The target is replication restart protein PriB.

Target sequence: MTNRLELSGIICRTPLRKVSPSGIPHCQFVLEHRSVQEEAGFHRQAWCQMPVIISGHENQAITHSITVGSAVTVRGFISCHKAKNGLSKMVLHAEQIELIDSGD

Starting antibody Fv (each chain numbered sequentially; H: marks heavy-chain residues, L: light-chain residues, and no prefix the target's): VH: QVQLVQSGAEVKKPGASVKVSCKASGYINTVVIFHWVRQAPGQGLEWMGRIIYQFGITKYAPRLQDRVTMTRDTSTSTVYMELSSLRSEDTAVYYCARFERVNGISYFYWGQGTTVTVSS VL: DVVMTQSPLSLPVTLGQPASISCKSSQSLSNSGLVNGLNWFQQRPGQSPRRLIYEISKRDSGVPDRFSGSGSGTDFTLKISRVEAEDVGVYYCMQELKGRATFGQGTRLEIK

Predicted starting complex, target first:
């Protein structure tokens, strides 16, 4: 079943690195996207702040090259997660991060 | 095919300001970096700064940062470079250049250049 | 601030012979944790620059295979295997790291 998202933007919250109880490393950040899209014959401003997680040992190198202000393209799949407080949030699970401008 | 069209030649007096425009063909819907690069007569290329188009976030060359301002208008796909307190040594051709990456492929396009002459 | 130093600054070459241009950076470009943005540009007389090589060794679209780039760390080279008349112009290296770019001084290639 197709679930592919590509989103470009600026990292707007400091990437946080964690290791899960199973020993899998994770990095979390928020990607701010801004664009002009054509919709129904009009130009529309599109804006979002997408939570991103990148997981696994093979993905750790790029996580040391990104910071707040980095411009990136993220490719992966989306999934919603329930917190214990009952709120759902959408997360982009990154399979690839492409650095466009380090920002630093 | 991306085309960058810059505004026409300018003649200015010392102490004035100049604002050069660079218009891209079509809408810009990706993360795009615009650089401004100048070239004095008979001289090499000098990087002036860049703007991250969608966000308006800038970095300038340290030698110019107190005199240069880069802005953009997303409704017209246009970027601008303004240089203030002009001196005769600011006489140059001013280029805009566009950098982007699409599917791992790097693209780099140059405008035709804008001649700015500063003379008393 | 990264300083890019090219040599030679003037390069007279016999038509059909190879040419080699060196570019040295004041700090290592590979220590950024990414493939650095080392690029080569050609500027023919009276024209805007055009990119020849990006990411050290990748040829841009439409660039003849007689152009090649190589190097690592602080030392980079552009080679032309057989110089043609259309190759006359000035060649610049450029680094692009951390949101800033720096050009080398340029190398003027001329036919003897």
């Amino acid at each position: 079943m197709t679930n592919r998202l590509e989103l470009s933007g600026i990292i707007c919250r400091t990437p946080l690195r964690k290791v899960s109880p199973s020993g899998i490393p994770h990095c979390q950040f928020v990607l701010e996207h801004r664009s002009v899209q054509e919709e129904a014959g009009f130009h529309r401003q599109a804006w979002c702040q997408m939570p991103v997680i990148i997981s696994g040992h093979e993905n750790q190198a790029i996580t040391h090259s990104i910071t707040v202000g980095s411009a990136v393209t993220v490719r992966g799949f989306i999934s919603c997660h329930k917190a214990k407080n009952g709120l759902s949030k959408m997360v982009l699970h990154a399979e690839q991060i492409e650095l466009i401008d380090s920002g630093d | 095919q991306v085309q960058l069209v810059q505004s026409g030649a300018e003649v200015k007096k010392p102490g004035a300001s100049v604002k050069v425009s660079c218009k891209a063909s079509g809408y810009i819907n990706t993360v795009v970096i615009f650089h401004w690069v100048r070239q004095a007569p008979g001289q090499g290329l000098e990087w002036m700064g860049r703007i991250i188009y969608q966000f308006g976030i800038t970095k300038y060359a340290p030698r110019l940062q107190d005199r240069v301002t880069m802005t953009r208008d997303t409704s017209t796909s246009t970027v601008y470079m303004e240089l203030s307190s002009l001196r005769s040594e600011d006489t140059a051709v001013y280029y805009c250049a566009r950098f982007e990456r699409v599917n791992g492929i790097s693209y780099f396009y140059w405008g035709q250049g804008t001649t700015v002459t500063v003379s008393s | 601030d990264v300083v890019m130093t090219q040599s030679p600054l003037s390069l007279p070459v016999t038509l059909g012979q190879p040419a080699s241009i060196s570019c040295k950076s004041s700090q290592s470009l590979s220590n950024s944790g990414l493939v650095n943005g080392l690029n080569w540009f050609q500027q023919r007389p009276g024209q805007s620059p055009r990119r020849l090589i990006y990411e050290i060794s990748k040829r841009d679209s439409g660039v003849p295979d007689r152009f090649s780039g190589s190097g690592s760390g602080t030392d980079f080279t552009l080679k032309i295997s057989r110089v043609e008349a259309e190759d006359v112009g000035v060649y610049y290296c450029m680094q692009e790291l951390k949101g800033r770019a720096t050009f080398g001084q340029g190398t003027r290639l001329e036919i003897k």

All structures and binding effects described here are computed predictions, not measurements.

In our computational screen, L:L34G with L:K98G is predicted to leave binding about unchanged. L:Leu34 rests against Ser65 and Leu99, while L:Lys98 lies against Asp104 and hydrogen-bonds to Ser102 through its backbone. The glycines give up nearly all of this, which suggests that these contacts contribute little at this stage. The starting design remains the reference, the best design so far, on which each new variant is built.

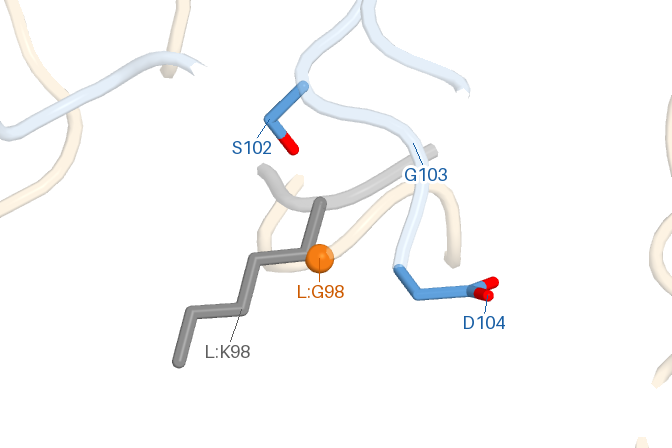
L:K98G beside Ser102, Gly103 and Asp104, with the old side chain in gray, the new residue in orange and the target's residues in blue. Here and below, any dashes link polar atoms that lie close in one sampled model; the description keeps to bonds found in a majority of the models.

Per the calculations, H:Q54D appears to be neutral. H:Gln54 only grazes Arg34 and Ser35, whereas the aspartate settles against Arg34. The charges are complementary, but no salt bridge is modelled, which may be why closer contact brings no clear gain. The mutation is not kept.

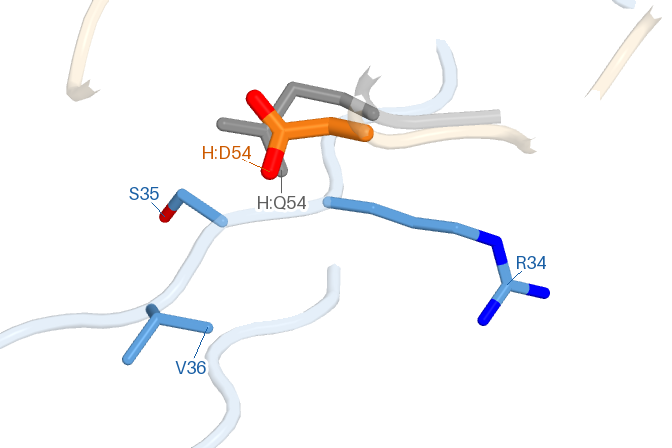
H:Q54D with the target's Arg34, Ser35 and Val36.

I'd call H:G104R with L:S32N neutral for predicted binding. The backbone hydrogen bond from H:Gly104 to Glu98 disappears, and the arginine merely brushes Gln96 and Glu98. L:Asn32 skims the helix at Ala61, H is64 and Ser65, where the serine skimmed Ser65 alone. Neither new side chain finds a firm partner, and the reference stands.

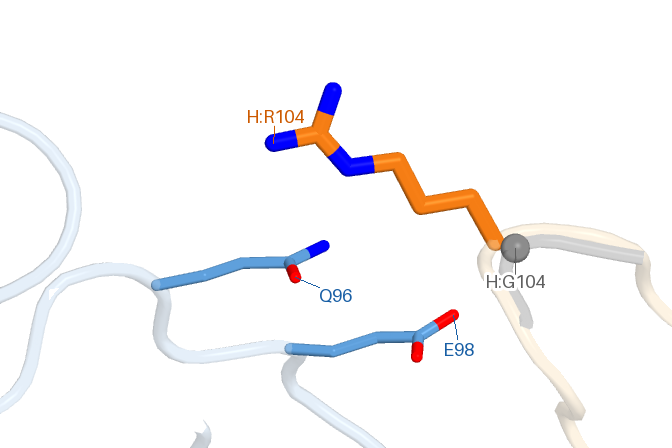
H:G104R near Gln96 and Glu98.

H:Y27H with H:F55I is worth a look, because it is predicted to impair binding severely. In the reference, H:Tyr27 lies against Val36 and His43 and hydrogen-bonds to the latter, while H:Phe55 covers Gly9, Ile10, Glu32, His33 and Arg34. The variant cannot be placed reliably on the target, so its contacts are unknown. Smaller side chains plausibly cover these strands less well, but neither mutation can be blamed individually. Both are dropped.

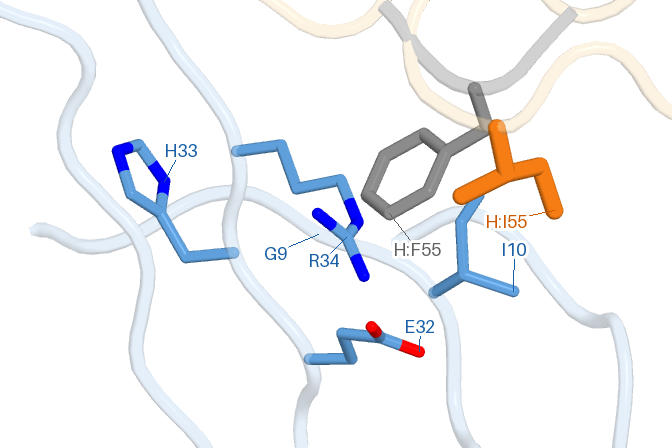
H:F55I with Gly9, Ile10, Glu32, His33 and Arg34.

The model says H:V31W weakens the interface. H:Val31 fits against Ser8 and Ile100; tryptophan keeps Ile100 but trades Ser8 for Gly9, Ile10 and Ala71. Elsewhere, the light chain gains contact with Glu98 and backbone hydrogen bonds to Leu99, while H:Arg101 and H:Gly104 lose their hold on Glu98. The bulky ring seems to force a rearrangement that costs more than it returns, so valine stays.

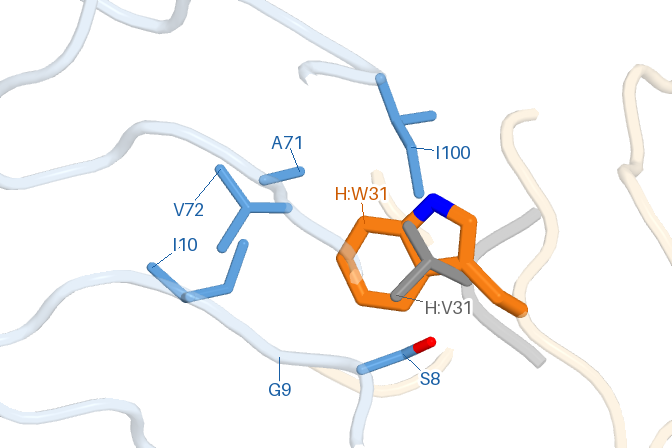
H:V31W among Ser8, Gly9, Ile10, Ala71, Val72 and Ile100.

Next to the reference, the variant with H:R101L and H:N103G is predicted to bind about equally well. Leucine leans on Glu98 as H:Arg101 does, suggesting that this contact depends more on packing than on charge. H:Asn103 has only marginal contact with Glu6 and Arg75, and glycine retains a light touch on Arg75. Neither mutation is carried forward.

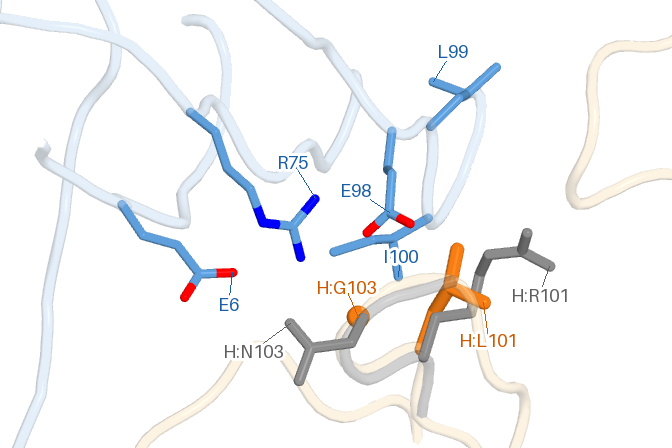
H:R101L and H:N103G with Glu6, Arg75, Glu98, Leu99 and Ile100.

In our computational screen, H:F99V is predicted to weaken binding. H:Phe99 presses against Ile100, whereas valine makes no lasting contact with the target. The binder shifts, gaining contacts that include a salt bridge from H:Lys59 to Asp101, but losing others at Ser8, Ile10 and Glu32. Valine is hydrophobic too, so the likely problem is its shorter reach. Phenylalanine is retained.

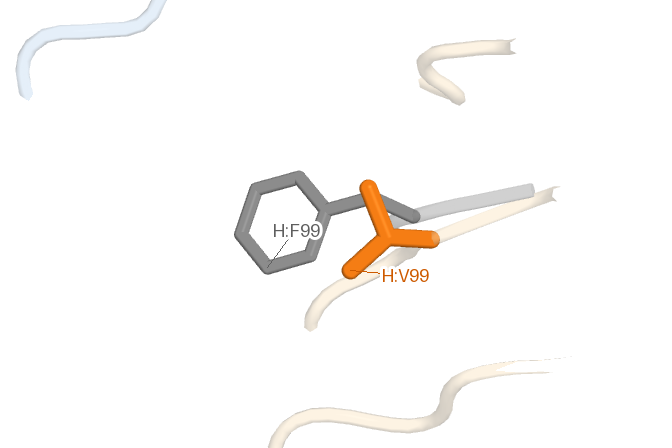
H:F99V, with the reference binder overlaid on the variant's pose and no target residue near enough to draw.

Per the calculations, L:G99S appears to boost binding. Glycine hardly engages Asp101 and Ser102. Serine hydrogen-bonds to Asp101, makes a backbone hydrogen bond to Ser102 and nestles against Gly103. A small hydroxyl group seems well suited to this polar end of the target chain, where it can meet a carboxylate without crowding. This variant becomes the reference.

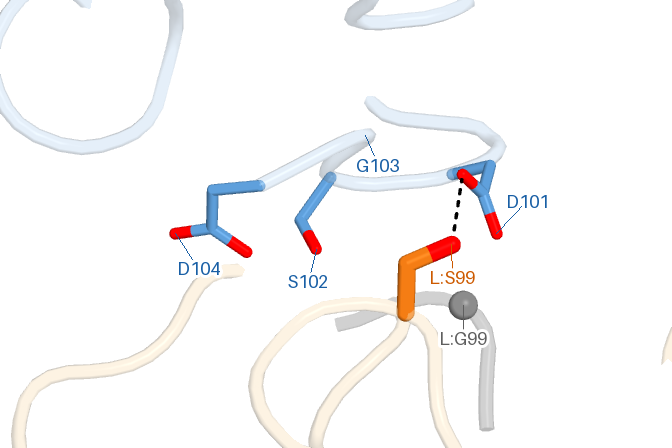
L:G99S alongside Asp101, Ser102, Gly103 and Asp104.

I'd call L:N31R with L:K98H a predicted winner for binding the target. L:Asn31 has no stable partner, but arginine forms a salt bridge with Asp104 and a hydrogen bond to the Ser65 backbone. L:His98 hydrogen-bonds to Asp104, which the lysine only rested against. Neighboring L:Ser32 also gains hydrogen bonds, to the Ala61 backbone and, through its own backbone, to Ser65. Engaging both the helix and the acidic tail probably explains the gain, though the two mutations share the credit. Both join L:Ser99 in the new reference.

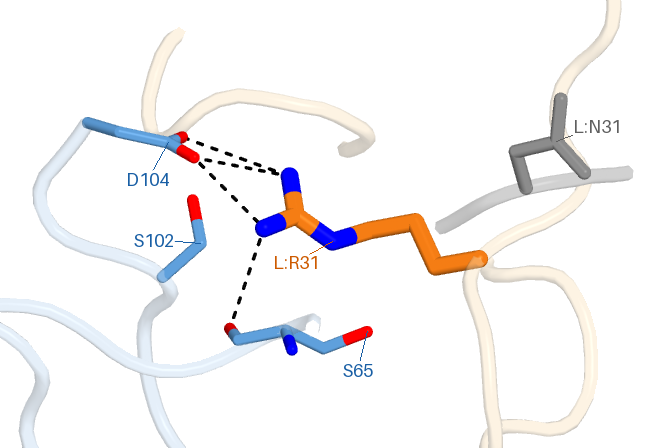
L:N31R with Ser65, Ser102 and Asp104.

H:F55W with L:R31K is worth a look, because it sharply impairs modelled binding. Tryptophan keeps Gly9 and Ile10 but leaves Glu32, His33 and Arg34 for Ser8, Ala71 and Ile100. The binder moves, and H:Ile33 parts from Ile100 and Asp101. Lysine preserves the charge of L:Arg31 yet loses both its salt bridge and its hydrogen bond, perhaps because it lacks the broad guanidinium group. Either mutation could drive the loss, and neither is kept.

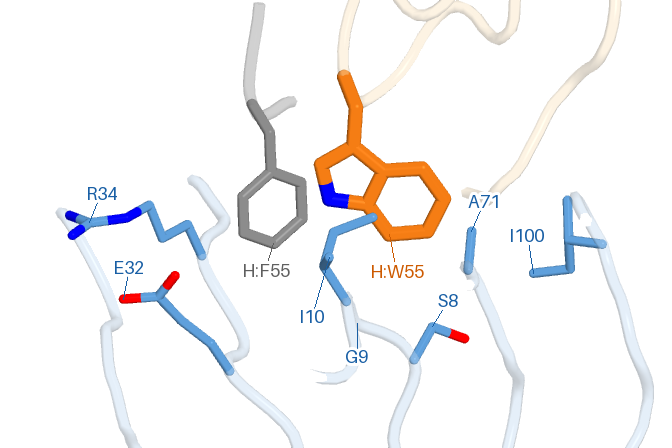
H:F55W among Ser8, Gly9, Ile10, Glu32, Arg34, Ala71 and Ile100.

The model says H:G104E with L:L97V weakens the interface. H:Gly104 by now only grazes Arg75 and Glu98, and glutamate restores the backbone hydrogen bond to Glu98. L:Val97 keeps the leucine's faint contact with Ser102 but not with Asp104, while L:Ser99 gains hydrogen bonds to Gly103 and Asp104. These contacts do not explain the decline, although placing a negative charge near Glu98 could contribute. The reference is unchanged.

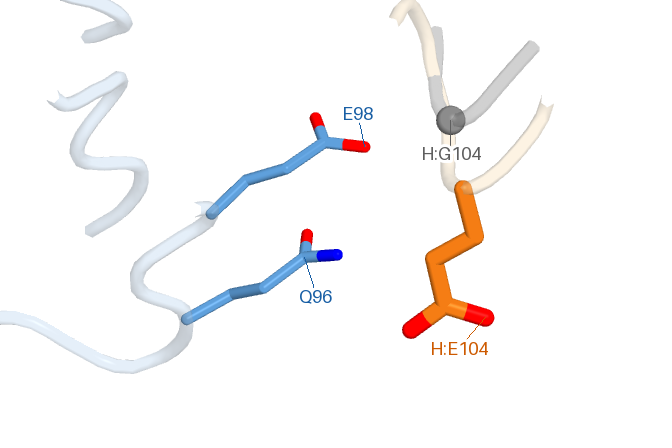
H:G104E near Gln96 and Glu98.

Next to the reference, the variant with H:F99Y and L:S99G is expected to bind far worse. Tyrosine loses the phenylalanine's contact with Ile100 and just brushes Glu98, possibly because its hydroxyl suits that hydrophobic spot poorly. Glycine removes the serine's hold on Asp101, Ser102 and Gly103. The binder repositions, with H:Val31 leaving Ser8 and H:Ile33 leaving Ile100 and Asp101. Undoing the earlier serine gain probably accounts for some of the loss, leaving the tyrosine's share uncertain. Both mutations are discarded.

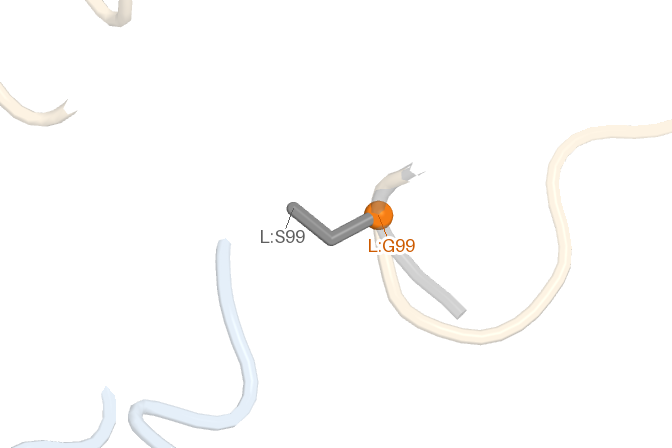
L:S99G, with the reference binder superimposed on the variant's pose and no target residue within drawing range.

In our computational screen, L:S32G is predicted to weaken binding. Glycine keeps the backbone hydrogen bond to Ser65 but lacks the hydroxyl that bonds to the Ala61 backbone. H:Ile52 also loses contact with Asp101. The hydroxyl therefore seems useful now; the earlier neutral variant containing L:S32N was made before this bond had formed. Serine stays.

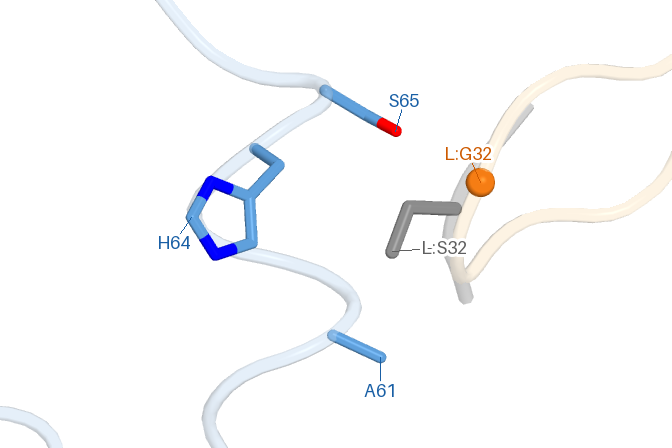
L:S32G beside Ala61, His64 and Ser65.

Per the calculations, H:G104L with L:S32L appears to compromise binding badly. H:Leu104 sits against Arg75, which glycine scarcely reached, but L:Leu32 loses the serine's bonds to Ala61 and Ser65 and finds no replacement. The binder shifts and sheds heavy-chain contacts with Ser8, Ile10 and Asp101. Losing the polar hold on the helix fits the previous result, though H:Leu104 may add to the damage. Neither mutation is adopted.

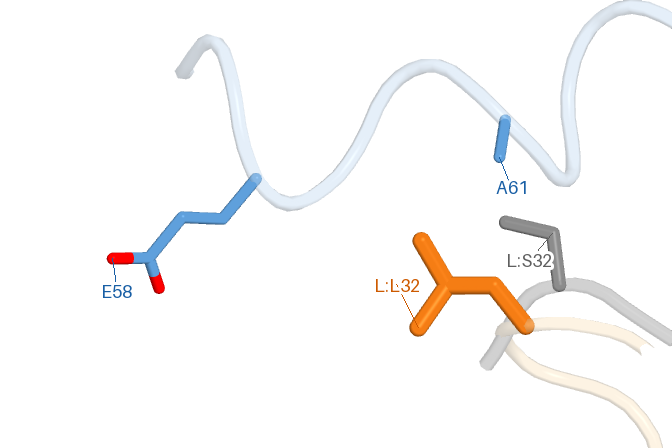
L:S32L near Glu58 and Ala61, with the reference binder overlaid on the variant's pose.

I'd call H:K59T with L:L97Q a predicted loser for binding the target. H:Lys59 hydrogen-bonds to the Asp104 backbone, whereas threonine, presumably too short, makes no consistent contact. L:Gln97 stays peripheral, brushing Ser102 but no longer Asp104. L:Ser99 exchanges its packing against Gly103 for hydrogen bonds to Gly103 and Asp104. The lost lysine bond is a plausible cause, but both variants that replace L:Leu97 fare worse, so that position may matter too. The reference holds.

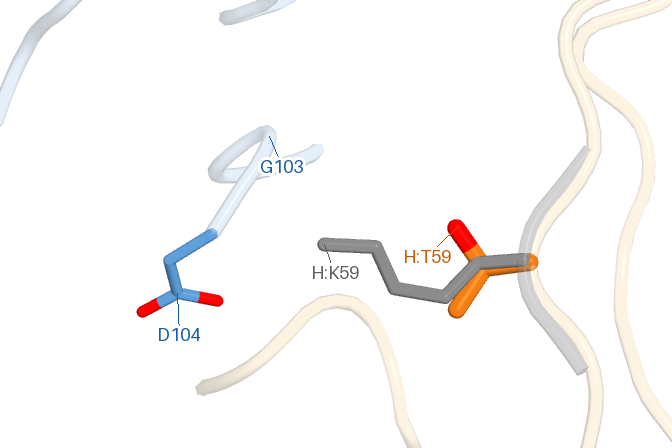
H:K59T with Gly103 and Asp104.

L:S32G with L:H98K is worth a look, because it is predicted to impair binding. Here glycine loses the serine's hydrogen bonds to both Ala61 and Ser65, and lysine touches Asp104 without the histidine's hydrogen bond. L:Arg31 gains a backbone hydrogen bond to Ser65, but H:Ile33 comes away from Asp101, H:Arg101 from Ile100 and L:Leu34 from Ser65. Since L:S32G is unfavorable alone, this result does not establish the histidine's own contribution. Neither mutation is kept.

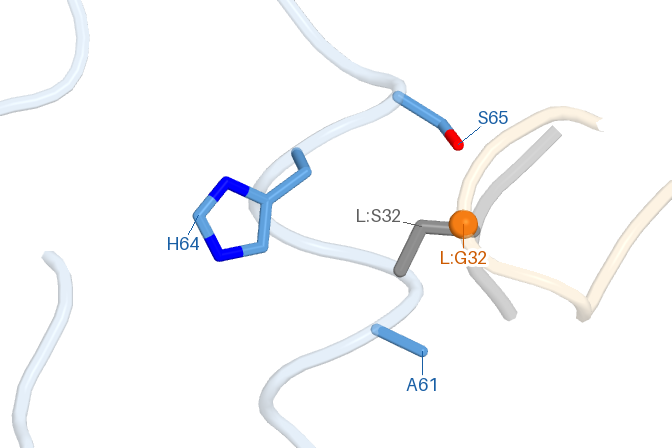
L:S32G with the target's Ala61, His64 and Ser65.

The best design overall carries L:N31R, L:K98H and L:G99S, with the heavy chain unchanged. It is predicted to bind far better than the starting design, and its interface is modelled with confidence.

Final design: VH: QVQLVQSGAEVKKPGASVKVSCKASGYINTVVIFHWVRQAPGQGLEWMGRIIYQFGITKYAPRLQDRVTMTRDTSTSTVYMELSSLRSEDTAVYYCARFERVNGISYFYWGQGTTVTVSS VL: DVVMTQSPLSLPVTLGQPASISCKSSQSLSRSGLVNGLNWFQQRPGQSPRRLIYEISKRDSGVPDRFSGSGSGTDFTLKISRVEAEDVGVYYCMQELHSRATFGQGTRLEIK

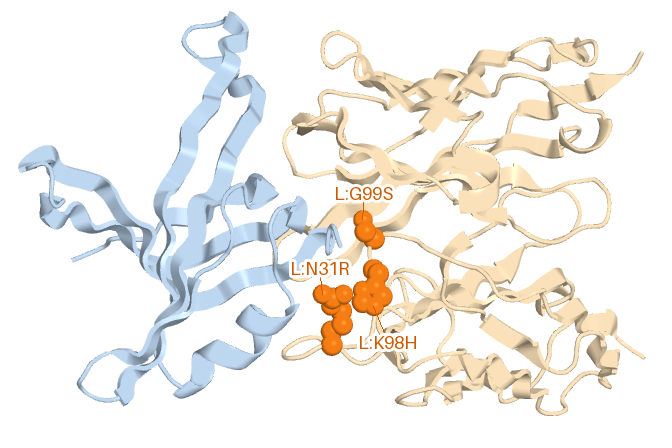
The whole final complex, with the target in pale blue, the binder in pale orange and the side chains that differ from the start as orange spheres.

Against PriB's strands, the predictions favor hydrophobic side chains of closely matched size. H:Val31, H:Ile33 and H:Phe99 gather around Ile100; H:Ile52, H:Phe55 and H:Ile57 meet Ile10; and H:Tyr27 covers Val36 and His43. Single mutations support a compact residue at H:31 and the reach of phenylalanine at H:99. The case for keeping H:Tyr27 and H:Phe55 rests on paired mutations.

The predicted gains come from polar contacts with the acidic tail and the helix. They favor serine at L:99 to join H:Arg50 at Asp101, arginine at L:31 together with histidine at L:98 for Asp104, and serine at L:32 for Ala61 and Ser65. The long H:Lys59 side chain also looks worth preserving. Changes tried at H:54, H:101 and H:103 make little difference, and no variant replacing H:Gly104 helps. The predictions argue against adding bulk at H:31, shortening H:99, resizing H:55 or removing the light-chain serine hydroxyls, and against assuming that a similar side chain or an extra hydrogen bond makes a variant safe.